# Minibinder variants against a putative DNA polymerase III from Azospirillum

Target, a putative DNA polymerase III from Azospirillum: MVQSTHTDIDRHGDRHGDRREHVAIHCEATGFDLEAARPLAFAAIRIRGPRILTGSALLLHPGSDSGLGEAGDLLHAFIGDRPLVGYYLDFSVAMAERLTGRPLTQERVEVSGLYYDRKIRNAVKHAVDLRLDSMIRDLDLPVRAEGAIGTALAVAMAWLRLTQEGR

Starting binder: QEFEFEIILRRGVRIIVSGQLDAIKDALKNALTPERFREFDRIVERARENPGDREKYARELTRVLERAA

Predicted complex (target, then binder):
């Protein structure tokens, strides 16, 4: 009994059109210097429409006899051709490229960029605080960005809040 | 067992957290304060013990998440 009966809760409303998935990714590392940083954990969570597919989230702790190992292959397959979403995403992509041994050419969505653009459109007159914890509070997100998986989840929620708003 | 929580954020934005209940709990362990996680965990245990009441417990879990915002 491997089939889930709840994976298609929207079937009655499947006239929506685009079912493209995105992947929220985050790398927890020892620092942000690309040359010196060592990845500690990668998290990836797929997003489909308003759904954050938390139950199939990927959490990897790099450590391999081969250096590129099975973790890199798992991450590469998990991402597929899906656009990437993140906070300080270029850093996470650089770390992911080292792990997978392959370039990641997917579209990239930097949530701090979306947040900044929103603030400018709303005529914010003060300097915009782009720290992740400040964005989480301002967007009223119900999570903290703790660790790789918590951060990927917070990023996924931020992205949905910023892109799927009913305005 | 697949489970969904619908969270309604400010301005009516809807977010659905989806997945196996234990996997969602594991992801939230560090994403919530210890107090909120304990509350979430208690409701998860009741949901596991009462699989016929999933909508009831989904609403209770949603309430914990909305208060954490």
């Amino acid at each position: 009994m491997v089939q889930s009966t709840h994976t298609d809760i929207d079937r009655h409303g499947d006239r929506h059109g685009d079912r493209r998935e995105h992947v929220a990714i985050h790398c927890e590392a020892t620092g942000f210097d690309l040359e010196a940083a060592r990845p500690l954990a990668f998290a990836a969570i797929r997003i489909r429409g308003p759904r954050i597919l938390t139950g199939s989230a990927l959490l990897l702790h790099p450590g391999s006899d081969s250096g590129l190992g099975e973790a890199g292959d798992l991450l590469h397959a998990f991402i597929g051709d899906r656009p990437l979403v993140g906070y300080y995403l270029d850093f996470s992509v650089a770390m992911a490229e080292r792990l997978t041994g392959r370039p990641l050419t997917q579209e990239r969505v930097e949530v701090s960029g979306l947040y900044y653009d929103r603030k400018i459109r709303n005529a914010v007159k003060h300097a915009v605080d782009l720290r992740l914890d400040s964005m989480i509070r301002d967007l009223d997100l119900p999570v903290r960005a703790e660790g790789a998986i918590g951060t990927a989840l917070a990023v996924a929620m931020a992205w949905l809040r910023l892109t799927q708003e009913g305005r | 067992q697949e489970f969904e929580f619908e969270i309604i954020l400010r301005r009516g934005v809807r977010i659905i957290v989806s997945g196996q209940l234990d996997a969602i709990k594991d992801a939230l362990k560090n994403a919530l304060t210890p107090e909120r996680f304990r509350e979430f965990d208690r409701i998860v245990e009741r949901a596991r013990e009462n699989p016929g009441d999933r909508e009831k417990y989904a609403r209770e879990l949603t309430r914990v998440l909305e208060r954490a915002a």

All structures and binding effects came from computation rather than measurement.

## Strand and helix contacts

Trial 1 changed binder Glu4 to Val, Ile15 to Leu and Ala69 to Tyr, and predicted affinity fell sharply. Glu4 had formed a salt bridge with target Arg51, Ile15 had rested against target Ile52, Met157 and Leu160, and Ala69 had met target Pro142. The variant could not be placed reliably, so the responsible replacement was unclear.

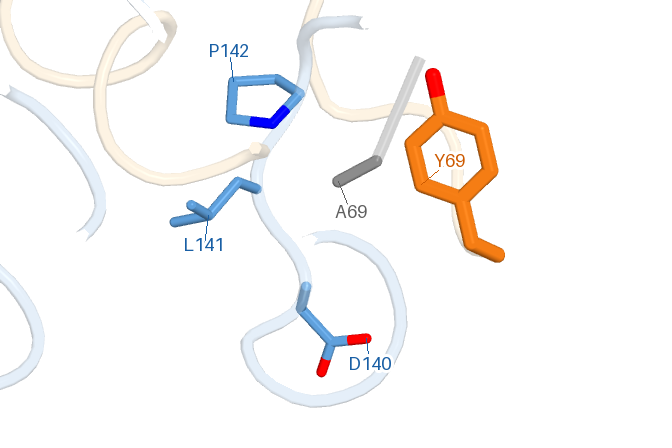
Ala69 to Tyr, overlaid on the parent's pose near target Asp140, Leu141 and Pro142, with the old side chain gray, the new orange and target residues blue. Dashes in these pictures mark polar contacts in a single prediction; a bond that most other predictions lack is treated as absent in the text.

Adding Val17 to Leu, Ala23 to Glu and Leu65 to Ile in trial 2 was predicted to tighten binding. On strand 2, Leu17 settled against target Ile52 and Met157, which valine had only grazed. Ile65 in helix 3 likewise closed on target Pro142, while position 23 stayed against target Gly55. Fuller hydrophobic contact plausibly helped, though no replacement was isolated. This variant became the parent.

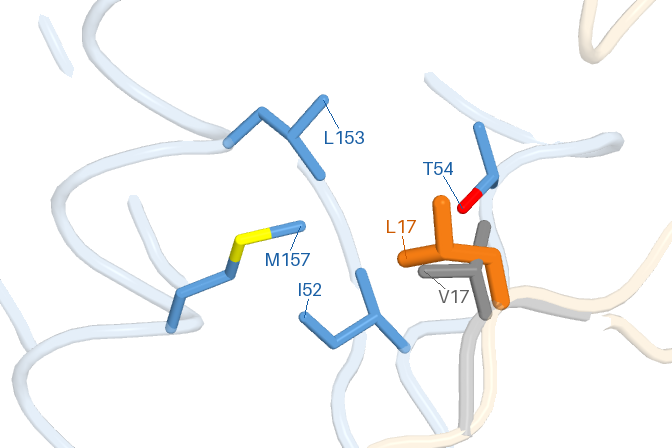
Val17 to Leu, with target Ile52, Thr54, Leu153 and Met157.

When trial 3 introduced Arg10 to Tyr, Ala27 to Trp and Ala31 to Asn, computed affinity dropped steeply. Arg10 had paired with target Asp140, while in helix 1 Ala27 had skimmed target Thr54 and Ile149, and Ala31 had met target Val143. Lost charge pairing or crowding could have contributed, but no dependable complex emerged.

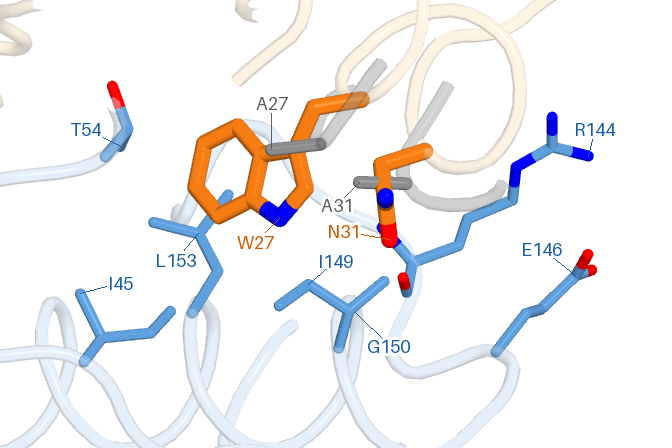
Ala31 to Asn and Ala27 to Trp, with target Thr54, Arg144, Glu146 and Ile149.

## Strand 1 and the loop after helix 1

With Glu4 to Lys in trial 4, the modelled binder engaged the target less well than the parent. Lysine still lay against target Arg51, but the salt bridge gave way to neighbouring positive charges, which probably repelled each other. Binder Arg10 also lost its close fit against target Asp140.

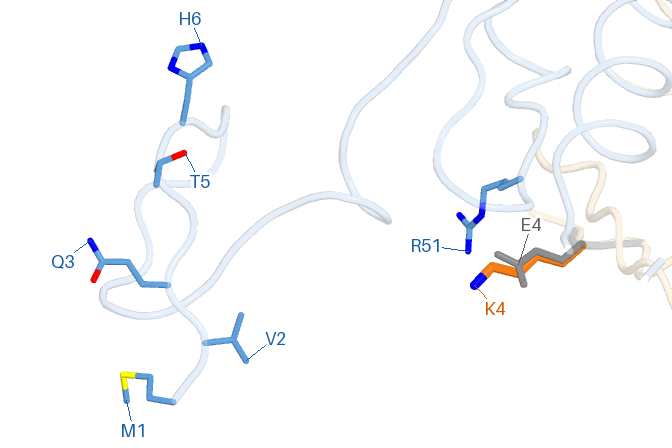
Glu4 to Lys, with target Arg51 and N-terminal residues including Gln3.

The Thr33 to Ser variant of trial 5 was predicted to bind better and was kept. Both versions of this loop residue only brushed target Arg144, so the contacts did not explain the gain.

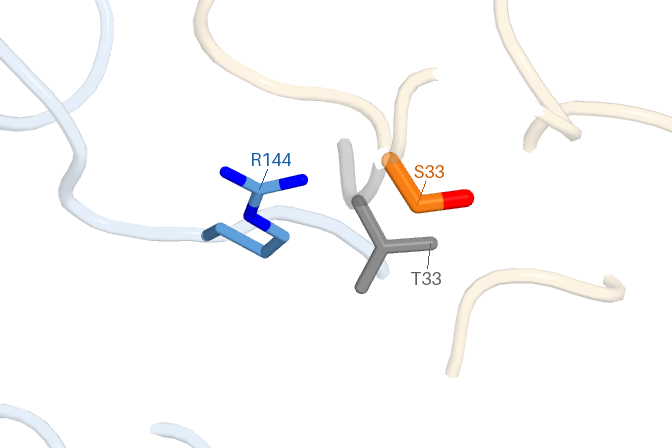
Thr33 to Ser, with target Arg144.

Where trial 6 changed Leu9 to Arg, predicted affinity declined. Leucine had leaned on target Pro142 and Arg161, whereas arginine found no lasting partner, perhaps because its charge was unwelcome beside Arg161. The binder shifted: its Ile7 and Ile8 reached target Met157 and Pro142, respectively, and its Leu17 left Met157.

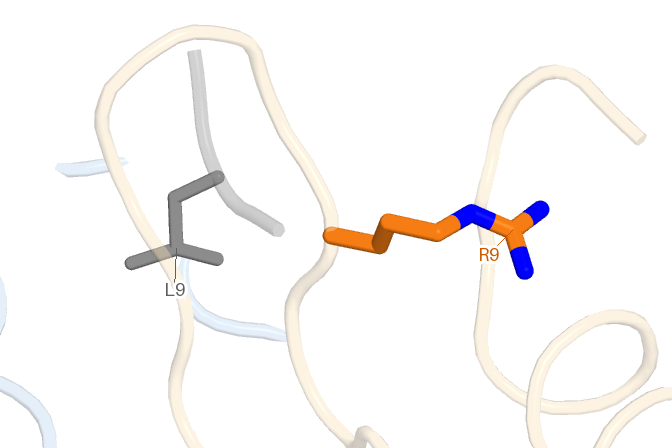
Leu9 to Arg, with the parent overlaid on the new pose and no target residue near enough to draw.

Adding Phe5 to Leu in trial 7 was expected to strengthen binding, and the replacement was carried forward. Neither side chain touched the target consistently. Binder Ser18 gained a hydrogen bond to the backbone of target Ile52, while binder Ile24 left target Thr54, suggesting an indirect effect on how the strands sat.

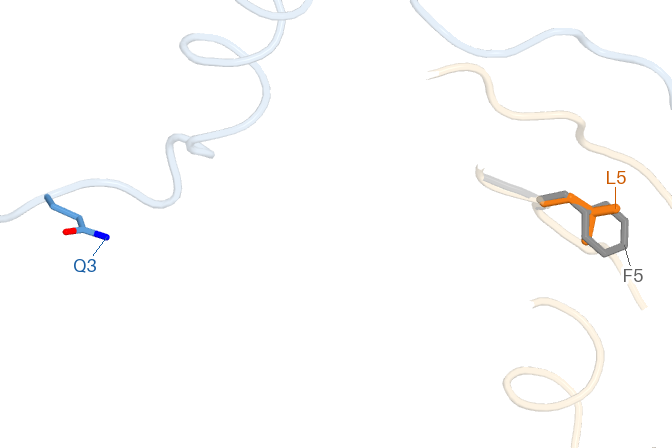
Phe5 to Leu, with target Gln3.

When trial 8 introduced Leu32 to Tyr, computed affinity fell greatly. The backbone hydrogen bond from this loop position to target Arg144 disappeared, and tyrosine made only glancing contact with target Pro142 and Arg144. The larger ring may have displaced the loop. Binder Arg10 also came near the like charge of target Arg161.

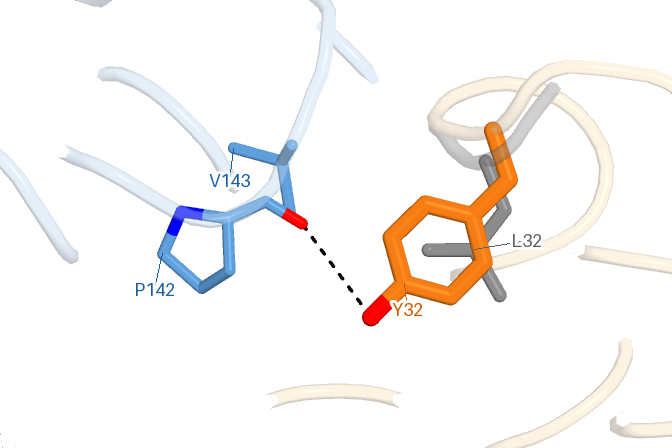
Leu32 to Tyr, with target Pro142 and Val143.

## Strand 2 and helix 1

With Arg14 to Trp, Glu23 to Gln and Pro34 to Glu in trial 9, predicted engagement was far poorer than the parent's. Arg14 had made a backbone hydrogen bond to target Gln164, Glu23 had met target Gly55, and Pro34 had grazed target Arg144. Without a reliable structure, the cause remained unresolved.

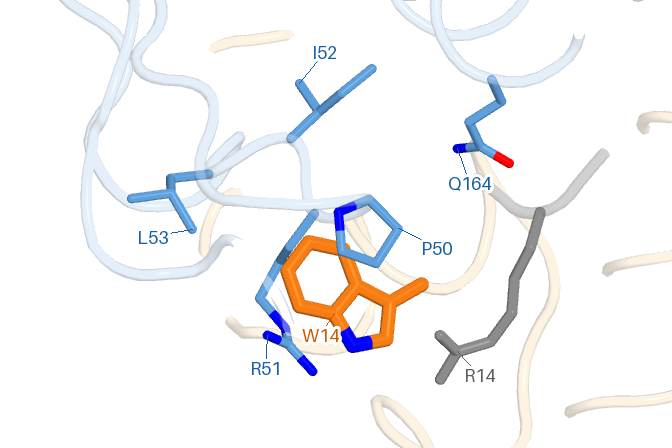
Arg14 to Trp, overlaid on the parent's pose near target Pro50, Arg51, Ile52 and Gln164.

The Ile16 to Asp variant of trial 10 was predicted to bind much worse and was dropped. Ile16 had paired backbone to backbone with target Pro50 and Ile52 while covering target Pro50 and Arg51. In a shifted complex, Asp16 bonded to target Ile52, Thr54 and Gly55, and binder Glu6 took over from Glu4 at target Arg51. The branched hydrophobic side chain probably helped hold the strand in register.

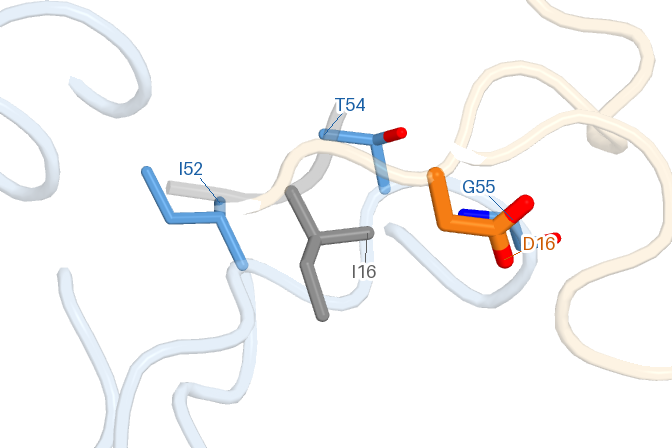
Ile16 to Asp, with the parent overlaid on the new pose near target Ile52, Thr54 and Gly55.

Where trial 11 changed Leu28 to Tyr, modelled affinity plunged. This helix 1 leucine had only lightly touched target Val143 and Leu153. Tyrosine may have been too bulky for the space, but the variant gave no trustworthy arrangement to confirm this.

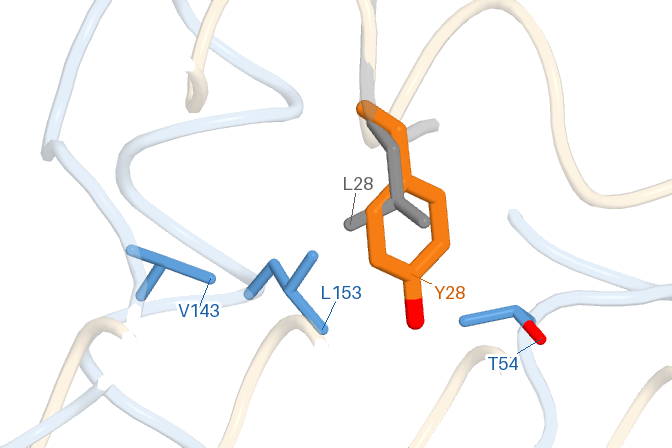
Leu28 to Tyr, overlaid on the parent's pose near target Thr54, Val143 and Leu153.

## Around the target's Pro142 loop

Adding Leu9 to Thr in trial 12 left predicted binding about the same, and the parent was retained. Threonine lost target Pro142 but stayed against target Arg161, which binder Arg11 now also reached. The position apparently accommodated a small neutral residue more readily than the long, charged arginine.

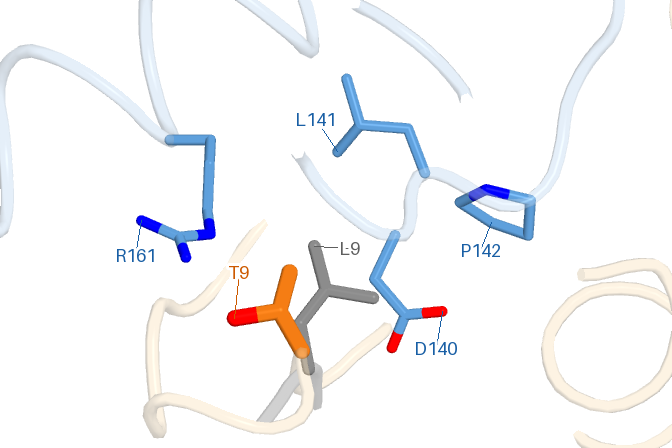
Leu9 to Thr, with target Asp140, Leu141, Pro142 and Arg161.

When trial 13 introduced Ile65 to Gly, computed affinity fell heavily, and the binder's placement became uncertain. Glycine removed the side chain that had rested on target Pro142, and its flexibility may also have destabilised helix 3.

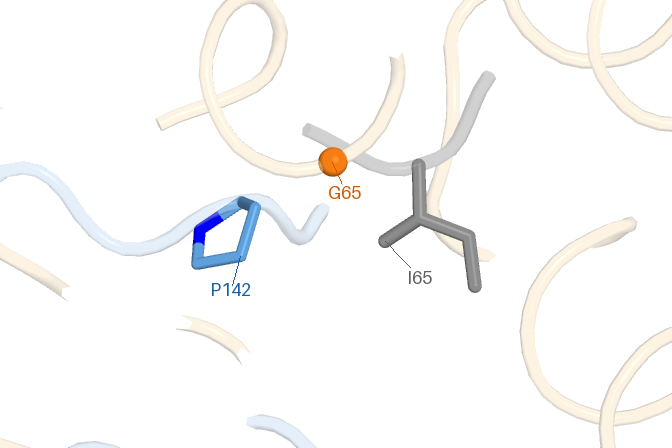
Ile65 to Gly, with target Pro142.

With Glu4 to Gln, Arg14 to Lys and Ala31 to Gln in trial 14, modelled engagement was much worse than the parent's. Gln4 lacked the charge that had paired with target Arg51, and Gln31 added bulk where alanine had met target Val143 and bonded to the backbone of target Arg144. Lys14 kept its charge at the position that had bonded to target Gln164. No credible complex was available to separate these effects.

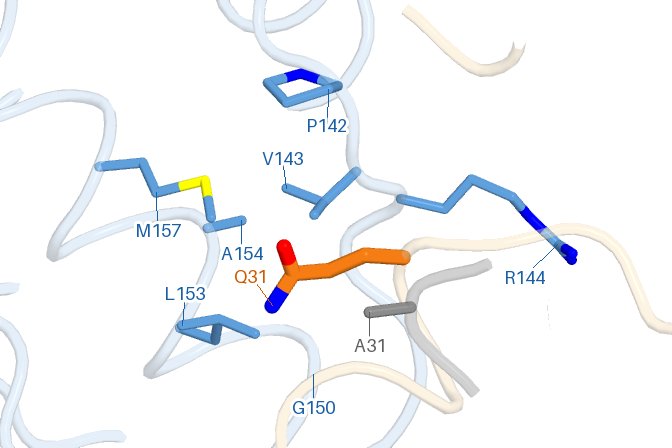
Ala31 to Gln, overlaid on the parent's pose near target Pro142, Val143, Arg144 and Leu153.

## Binder position 23 and the strands

The Glu23 to Phe variant of trial 15 bound far worse in the prediction and was set aside. Glutamate had sat against target Gly55, whereas the ring reached target Ala57 and Ile149. The binder moved, its Glu4 ceding target Arg51 to Glu6 and its Val13 leaving target Gln164 and Glu165. The new hydrophobic contact seemingly came at the expense of the wider fit.

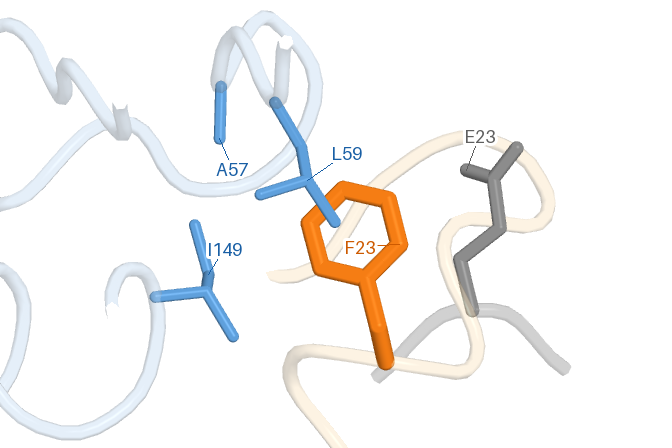
Glu23 to Phe, with the parent overlaid on the new pose near target Ala57, Leu59 and Ile149.

Where trial 16 changed Pro34 to Ala, predicted affinity was essentially preserved, and the parent stayed. This helix 2 position gave up only a faint contact with target Arg144, which presumably contributed little.

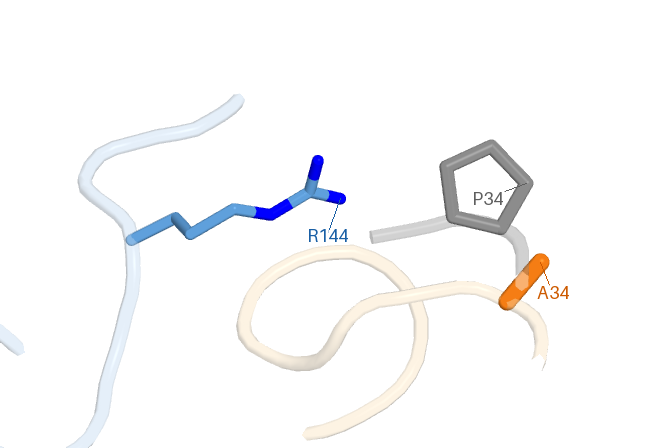
Pro34 to Ala, with target Arg144.

Adding Arg14 to Tyr, Ile15 to Met and Glu23 to Leu in trial 17 was expected to weaken binding greatly. Flexible methionine may have fitted target Ile52, Met157 and Leu160 less well than isoleucine. However, the residues meeting target Gln164 and Gly55 changed too, and no clear binding mode emerged.

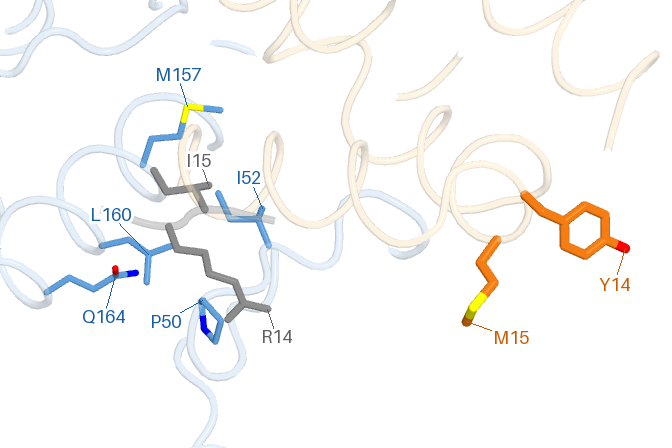
Ile15 to Met and Arg14 to Tyr, overlaid on the parent's pose near target Ile52, Met157, Leu160 and Gln164.

When trial 18 introduced Glu4 to Leu, Leu9 to Val and Arg10 to Met, computed affinity dropped sharply. Leu4 and Met10 could not form the salt bridges to target Arg51 and Asp140, and Val9 shortened the side chain facing target Pro142 and Arg161. Lost charge pairing was a plausible cause, although the variant could not be positioned with confidence.

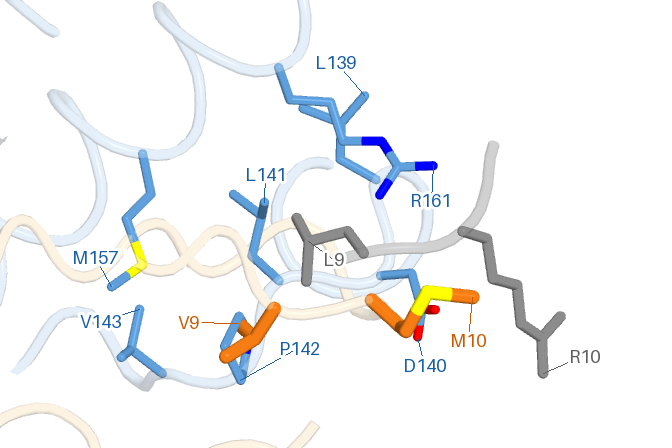
Leu9 to Val and Arg10 to Met, overlaid on the parent's pose near target Asp140, Pro142 and Arg161.

## The whole interface

The best design carried Phe5 to Leu, Val17 to Leu, Ala23 to Glu, Thr33 to Ser and Leu65 to Ile, and was predicted to bind far better than the start.

Final binder: QEFELEIILRRGVRIILSGQLDEIKDALKNALSPERFREFDRIVERARENPGDREKYARELTRVIERAA

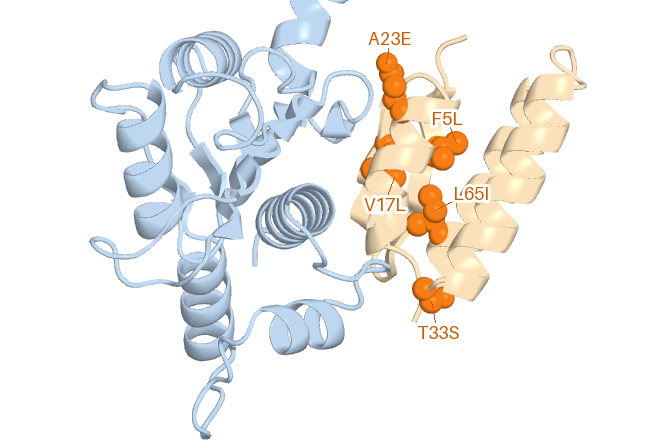
The final complex, with the target pale blue, the binder pale orange and side chains differing from the start as orange spheres.

The predictions favored a binder whose strand 2 paired, through Ile16 and Ser18, with the target backbone between Pro50 and Gly55. They favored branched hydrophobic residues along that strand, with Ile15 and Leu17 against target Ile52 and Met157, and at Ile65 against target Pro142. Complementary charges flanked this core: Glu4 faced target Arg51, and Arg10, never changed alone, faced target Asp140. Leucine was preferred at binder positions 5, 28 and 32 and serine at 33, while position 9 accepted leucine or threonine and 34 accepted proline or alanine.

The predictions disfavored positive charge at binder positions 4 and 9, aspartate at 16, glycine at 65, and the aromatic residues tried at 23, 28 and 32. They also leaned toward keeping Ala27 and Ala31 small, though only combined replacements supported this.